# Side-chain swaps in a nanobody against a NirD/YgiW/YdeI family protein

The target is a NirD/YgiW/YdeI family stress tolerance protein from Thioalkalivibrio sp.

Target sequence: MTKTNALILTSLLALSAAAPLHADDATTKTVGEVYEERAALEGQQVMVQGEVVKVNAGIMQRNFIHVQDGSGDVLHETNNLVITSQDVAAVGDSVHVTGTVVVDHDLGFGYFYPVLVEEASVTVAE

Starting nanobody, numbered sequentially along the chain: EVQLVESGGGVVQPGGSLRLSCVASRISFSNDHMAWYRQTPGNQRDWLATIFKKGWKLYADSVKGRFTVSRDNAKNTVYLQMNSLRPEDTALYYCRDMRDSYWGQGTLVTVSS

Co-folded model of the target and the binder:
């Protein structure tokens, strides 16, 4: 879905969609794609579907949730996406995640993230 | 632990179709997220498709529209329907529980004229 020029004049094509709206400018990506395309996605919203594989709750006043969807490469460590959120989720949950891509995020103390999805909304699928 | 056996590979002409099967030998298959991968010699394994326990499906761009993943929880089986096969689809194909770290033998698909 492109931003400004071609499609915005036609609200009905927002698709297939779930048809949505400006708040739904998030681009659907796999975990591997977020890693591969991170420079282009920096500062943009993405939506990712996956399984929660690890949760570190209450760190720096937010939850650090690790999500995998099978894509990416374990050897290059591009199969595991870390997101931050005020929402709760448990290991094993199937989730939809929407948040902002941050690239080369250095928290200090040895914590460096080539990519993060920050301030995410996390919805546990039924 | 999950034991998985891939089958259904073979030799097919370009434009042809194959259906791969992956049978799990463990109880609780319906709680597992399953994925398909392939590997050619000298290259890393490529992810192709995931089917989540809730039935959602994800596909790599290279196979979207040509491959379909599905599951039959009553038979502890995941399928990969491969249509419009191309020579570059020639590879060893693996299924995996996404939480497993080991790789089985796979099933070989050869697409050649």
């Amino acid at each position: 879905m492109t931003k400004t020029n071609a499609l915005i004049l036609t609200s009905l094509l927002a698709l297939s969609a779930a048809a949505p709206l400006h708040a739904d400018d998030a681009t659907t990506k796999t975990v591997g794609e977020v890693y591969e395309e991170r420079a282009a996605l920096e500062g943009q919203q993405v939506m990712v579907q996956g399984e929660v594989v690890k949760v570190n709750a209450g760190i720096m006043q937010r939850n650090f949730i690790h999500v995998q969807d099978g894509s990416g490469d374990v050897l290059h460590e591009t199969n595991n996406l870390v997101i931050t959120s005020q929402d709760v989720a448990a290991v094993g949950d199937s989730v939809h995640v929407t948040g902002t891509v941050v690239v080369d995020h250095d928290l200090g103390f040895g914590y460096f993230y080539p990519v993060l999805v920050e301030e995410a909304s996390v919805t546990v699928a039924e | 632990e999950v034991q998985l056996v891939e089958s259904g590979g073979g030799v097919v002409q370009p434009g042809g179709s194959l259906r791969l099967s992956c049978v799990a030998s463990r109880i609780s298959f319906s709680n597992d997220h399953m994925a398909w991968y392939r590997q050619t010699p000298g290259n890393q394994r490529d992810w192709l498709a995931t089917i989540f326990k809730k039935g959602w499906k994800l596909y790599a761009d290279s196979v979207k529209g040509r491959f379909t993943v599905s599951r039959d929880n009553a038979k502890n089986t995941v399928y990969l329907q491969m249509n419009s096969l191309r020579p570059e689809d020639t590879a060893l194909y693996y299924c995996r529980d996404m939480r497993d770290s080991y790789w089985g033998q796979g099933t070989l698909v050869t697409v050649s004229s």

All structures and outcomes here are computed predictions, and none is measured.

## Design 1: T50R+M98H

The binder's T50, in CDR2, rests against target D69 and hydrogen-bonds to its backbone, while M98, in CDR3, touches target D69 and G70.

Against the starting nanobody, our first incumbent, predicted binding heavily favors the incumbent. The variant has no reliable docked position. Arginine may be too long for the threonine's close backbone contact, but either swap could be responsible.

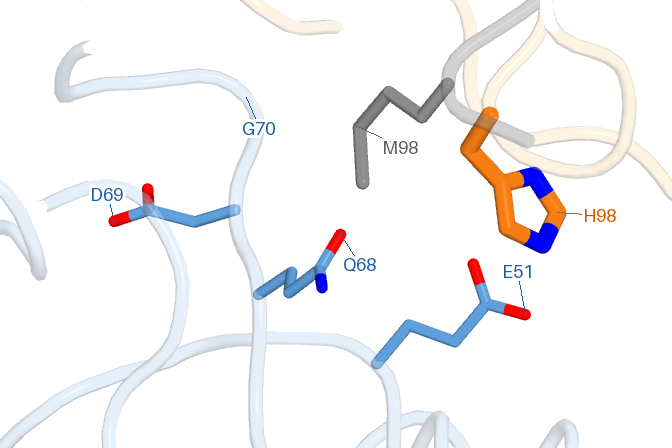
M98H, overlaid on the earlier pose near target E51, Q68, D69 and G70, with the old side chain gray, the new one orange and target residues blue. Throughout, dashed lines are the polar contacts of just the one model drawn; the text counts only contacts that most of the models share.

## Design 2: H33T+F52N+W56T

Binder H33, in CDR1, hydrogen-bonds to target E51. In CDR2, F52 lies on target G50 and D69, and W56 covers Q49, S94, V95, H96 and A125.

This variant is predicted to underperform the incumbent in binding, and its placement is uncertain. Trading three rings for small polar groups probably removes too much packing surface.

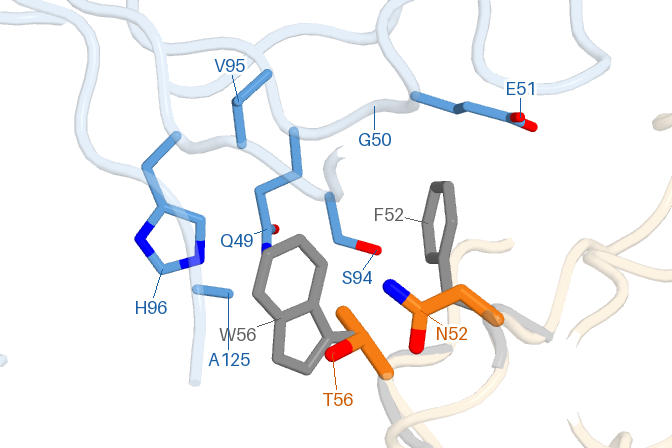
F52N+W56T, overlaid on the earlier pose near target Q49, G50, S94 and H96.

## Design 3: H33F

Binder H33 changes alone, giving up its hydrogen bond to target E51, its only packing partner.

Relative to the incumbent, H33F greatly strengthens the predicted association and is carried forward. F33 lies against target E51, V53, Q68 and D69. Binder F52 also reaches E51, while M98 loses D69. The slightly larger, nonpolar ring seems to gain more by covering valine and the carbon portions of polar side chains than the hydrogen bond was worth.

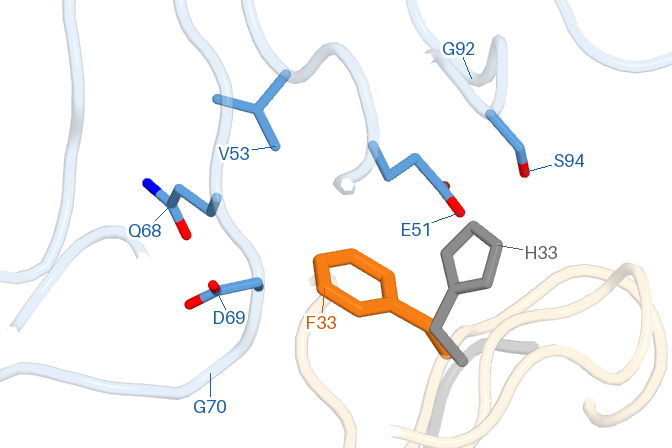
H33F beside target E51, V53, Q68 and D69.

## Design 4: N31L+F33N+F52V

Binder N31, in CDR1, only grazes target E51. F33 covers target E51, V53, Q68 and D69, and F52 covers G50, E51 and D69.

Under these swaps, predicted affinity drops sharply, and no dependable complex emerges. Losing both rings around E51 is a plausible cause, though the individual effects can't be separated.

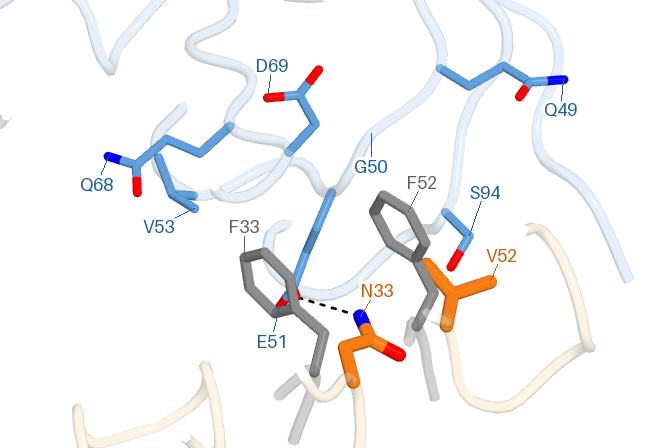
F33N+F52V near target G50, E51, V53 and D69.

## Design 5: W56E

Binder W56 spreads across the target's strand residues Q49, S94, V95 and H96 and reaches A125.

In predicted binding, the incumbent beats W56E. The glutamate hydrogen-bonds to target Q49 and H96 and packs against Q49, which binder F52 now touches too. In this setting, the new polar contacts apparently don't repay the loss of tryptophan's broad face.

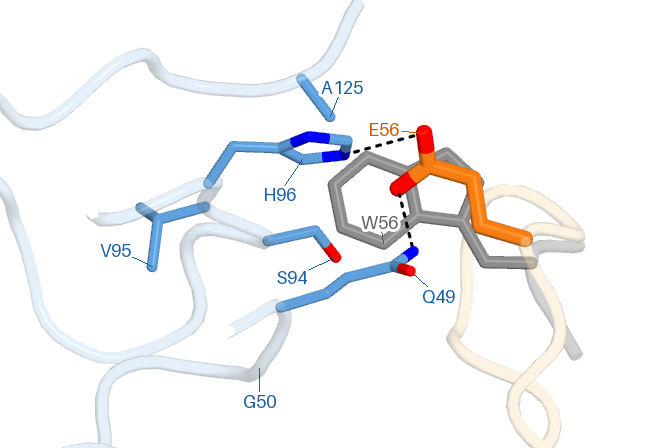
W56E beside target Q49, S94, V95, H96 and A125.

## Design 6: F33V+L58K+R96S

Binder F33 sits on the patch around target E51, L58 in CDR2 leans on target D69, and R96 in CDR3 brushes target V74.

This combination is predicted to bind far less well than the incumbent, with no trustworthy pose. Valine may be too short to replace the ring. Lysine near an aspartate looks attractive on paper, but it doesn't save this trio.

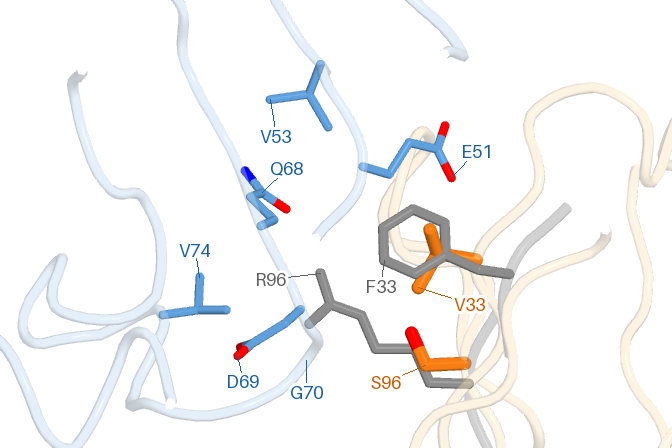
F33V+R96S near target E51, V53, D69 and V74.

## Design 7: T50Y+F52T+M98N

Binder T50 holds the backbone of target D69, F52 packs against target G50, E51 and D69, and M98 touches G70.

Relative to the incumbent, the modelled association weakens greatly, and the binder has no clear placement. A ring at 50 might crowd the target's loop while threonine at 52 leaves a gap, but M98N could also account for the loss.

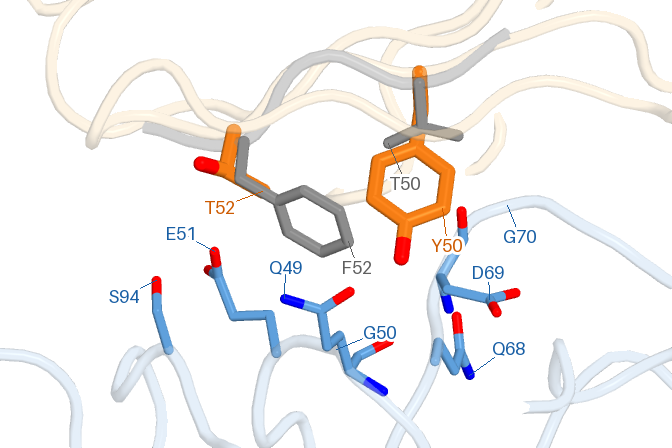
T50Y+F52T, overlaid on the earlier pose near target G50, E51, D69 and G70.

## Design 8: K54S+W56E

Binder K54, in CDR2, by now only skims target S94, A125 and E126. W56 still covers the patch from target Q49 to H96 and A125.

Under this pair, predicted affinity rises, making it the new incumbent. S54 makes a backbone hydrogen bond to target S94 and packs against A125. E56 hydrogen-bonds to Q49 and H96 and rests on H96. Binder F52 gains Q49, and M98 slips off G70.

W56E alone lost, so K54S makes the difference when glutamate is present, perhaps by letting CDR2 settle closer to the strand. Whether serine would help alongside tryptophan is untested.

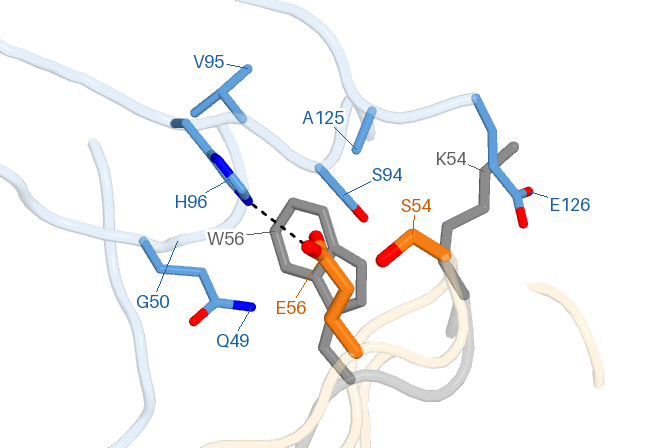
K54S+W56E beside target Q49, S94, H96 and A125.

## Design 9: K53R+L58N

In CDR2, binder K53 hydrogen-bonds to the backbone of target G92, and L58 packs against target T30 and D69.

Predicted binding against the incumbent is about a tie, so neither swap is kept. R53 retains the G92 bond, forms a salt bridge with target E51 and adds backbone hydrogen bonds to E51 and S94. N58 makes only glancing contact with T30 and Q49. A gain at 53 may be cancelling lost packing at 58.

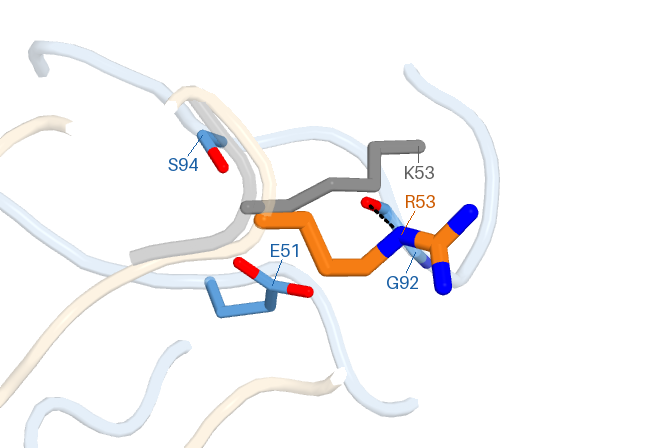
K53R beside target E51, G92 and S94.

## Design 10: M98N

In the incumbent, binder M98 hardly reaches target G70.

With M98N, the binder is predicted to fall far short of the incumbent, and its docking becomes unreliable. So faint a contact doesn't explain the loss. Methionine may support CDR3 or the neighboring binder side chains in a way that short, polar asparagine can't.

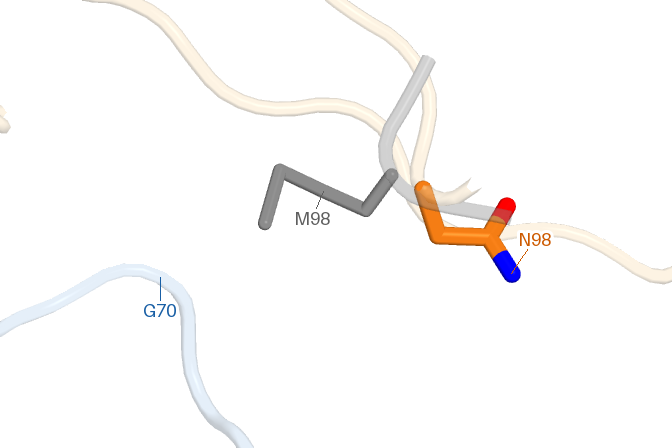
M98N, overlaid on the earlier pose near target G70.

## Design 11: E56Y

Binder E56 hydrogen-bonds to target Q49 and H96 and lies against H96.

Relative to the incumbent, E56Y greatly weakens the predicted association, leaving no convincing pose. Tryptophan worked here alongside K54, so rings aren't excluded in general. With S54, the loop may rely more on glutamate's hydrogen-bond geometry.

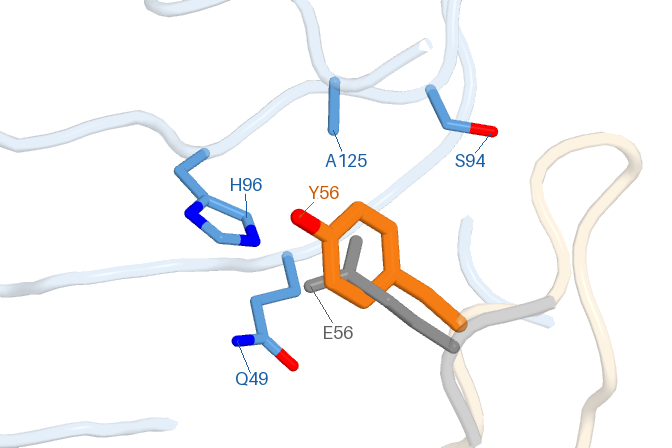
E56Y near target Q49, S94, H96 and A125.

## Design 12: R99T

Binder R99, in CDR3, has no consistent contact with the target.

Under R99T, predicted affinity barely moves, and the incumbent stays. Threonine finds no steady partner either, which suggests that this position contributes little.

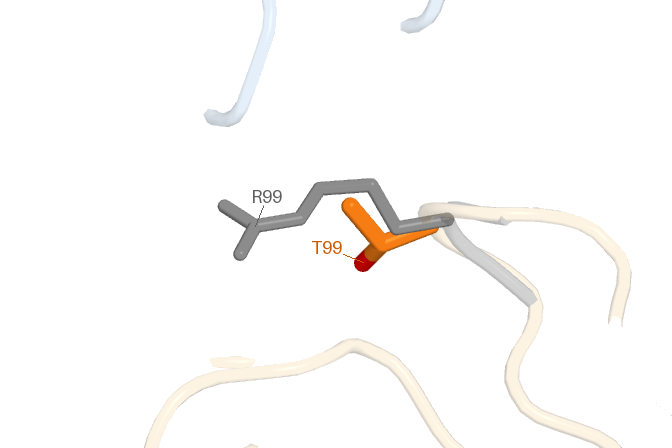
R99T, with no target residue close enough to draw.

## Design 13: S54E

Binder S54 has a backbone hydrogen bond to target S94 and nestles against A125.

In predicted binding, the incumbent wins by a wide margin. E54 still hydrogen-bonds to S94 but loses the A125 packing, and binder E56 no longer packs on target H96. A new salt bridge from binder R99 to target E51 doesn't compensate. A longer, negative side chain near target E126 and binder E56 probably unsettles the loop.

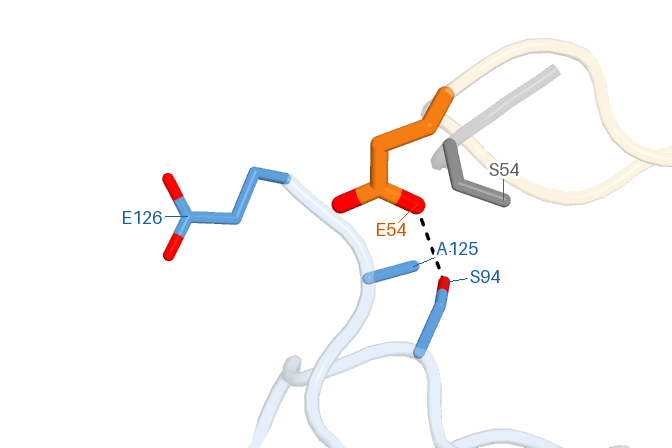
S54E beside target S94, A125 and E126.

## Design 14: K53R+K57T+S101D

Binder K53 bonds to the backbone of target G92. K57, in CDR2, grazes target Q49, and S101, in CDR3, has no steady partner.

This variant is predicted to outperform the incumbent and replaces it. R53 makes backbone hydrogen bonds to target E51 and S94 in place of the G92 bond, without the salt bridge seen in design 9. T57 still only grazes Q49, D101 makes no lasting contact, and binder M98 returns to G70. The bonds at 53 offer a possible explanation, but none of the three swaps is tested alone.

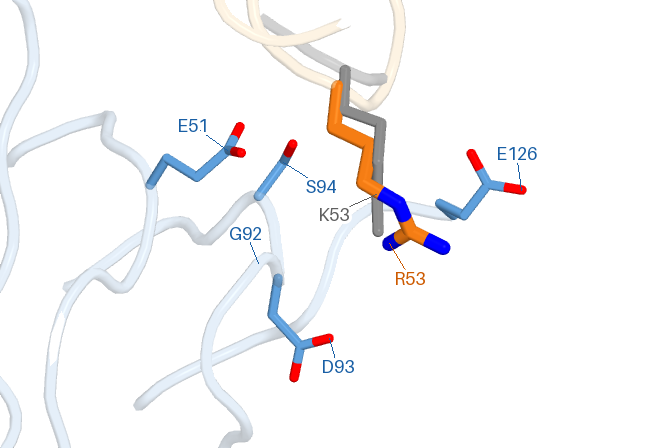
K53R beside target E51, G92 and S94.

## Design 15: E56L+M98F

Binder E56 now hydrogen-bonds to and packs against target H96, and M98 rests on target G70.

Relative to the incumbent, the pair severely weakens the computed association, and no pose is dependable. Leucine can't accept a hydrogen bond from H96, and phenylalanine is bulkier and stiffer than methionine. Either could be the problem.

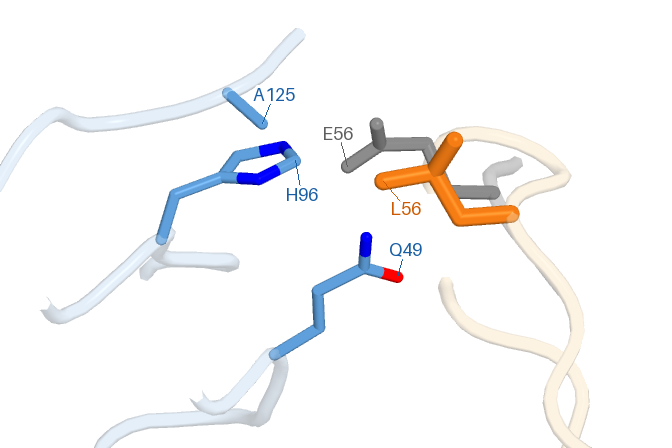
E56L near target Q49, H96 and A125.

## Design 16: F33W+R53K+E56R

Binder F33 packs against target E51, R53 makes backbone bonds to target E51 and S94, and E56 holds H96.

Under these swaps, predicted affinity falls steeply, with no settled binding position. Lysine at 53 served in earlier incumbents, so suspicion falls more on the oversized ring at 33 or the charge reversal at 56.

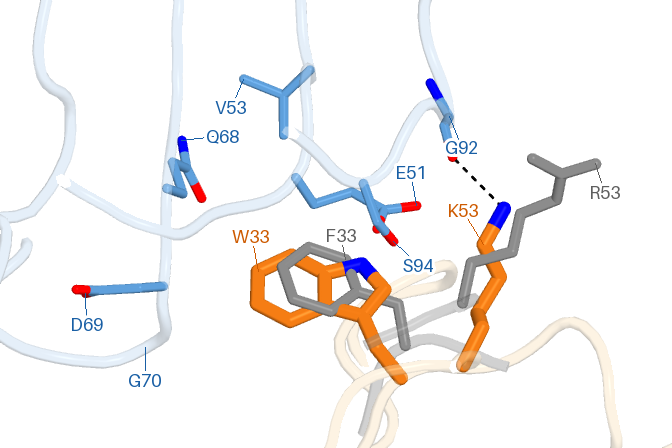
F33W+R53K near target E51, V53, G92 and S94.

## Design 17: R99T+D100N

Neither R99 nor D100, both in the binder's CDR3, touches the target consistently.

Predicted binding is roughly level with the incumbent, which stays. T99 just brushes target E51, N100 has no regular partner, and binder R53 gains packing on E51. These two positions appear peripheral.

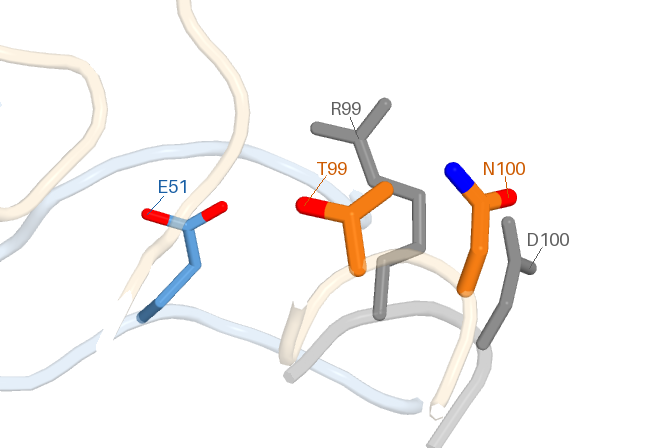
R99T+D100N near target E51.

## Design 18: T50I+F52T+L58R

Binder T50, F52 and L58 all pack against target D69. T50 also bonds to its backbone, and F52 extends over target Q49 and G50.

This variant is predicted to bind much more weakly than the incumbent and can't be placed reliably. Isoleucine lacks threonine's hydroxyl, and the ring at 52 is gone, so the shared grip on D69 probably fails.

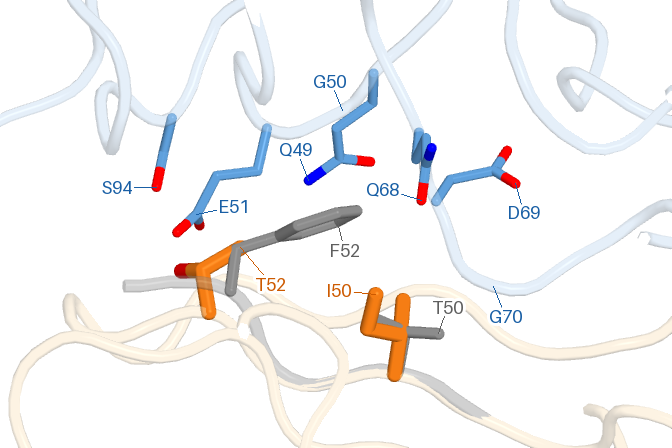
T50I+F52T, overlaid on the earlier pose near target Q49, G50, D69 and G70.

## What the predictions favor

The best overall is design 14, carrying H33F+K53R+K54S+W56E+K57T+S101D. It has a confidently modelled interface and is predicted to bind far better than the start.

Final sequence: EVQLVESGGGVVQPGGSLRLSCVASRISFSNDFMAWYRQTPGNQRDWLATIFRSGETLYADSVKGRFTVSRDNAKNTVYLQMNSLRPEDTALYYCRDMRDDYWGQGTLVTVSS

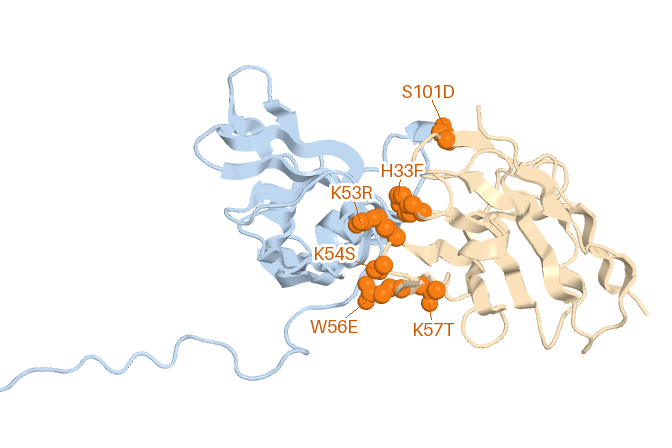
The final complex, with the target pale blue, the binder pale orange and side chains that differ from the start as orange spheres.

Around target E51, the predictions favor nonpolar cover from phenylalanine at binder 33, the clearest single gain. The target's D69–S71 loop is held by hydrogen bonds from binder T50 and framework Y37 to its backbone, with packing from W47, F52, L58 and M98. Keep the small hydroxyl at 50 and the ring at 52, though both were only changed in combinations. Keep methionine at 98 too, where asparagine alone is very costly.

Toward target S94 and H96, the predictions favor compact serine at binder 54 paired with hydrogen-bonding glutamate at 56. Avoid glutamate at 54 or tyrosine at 56 in that setting. Arginine at 53 fits, though its own contribution is unresolved, and positions 99 and 100 tolerate the swaps tried.

Although this target surface is acidic, every design adding a positive charge at binder 50, 56 or 58 loses, always with other swaps present. Close packing and well-placed hydrogen bonds look like better guides than charge alone.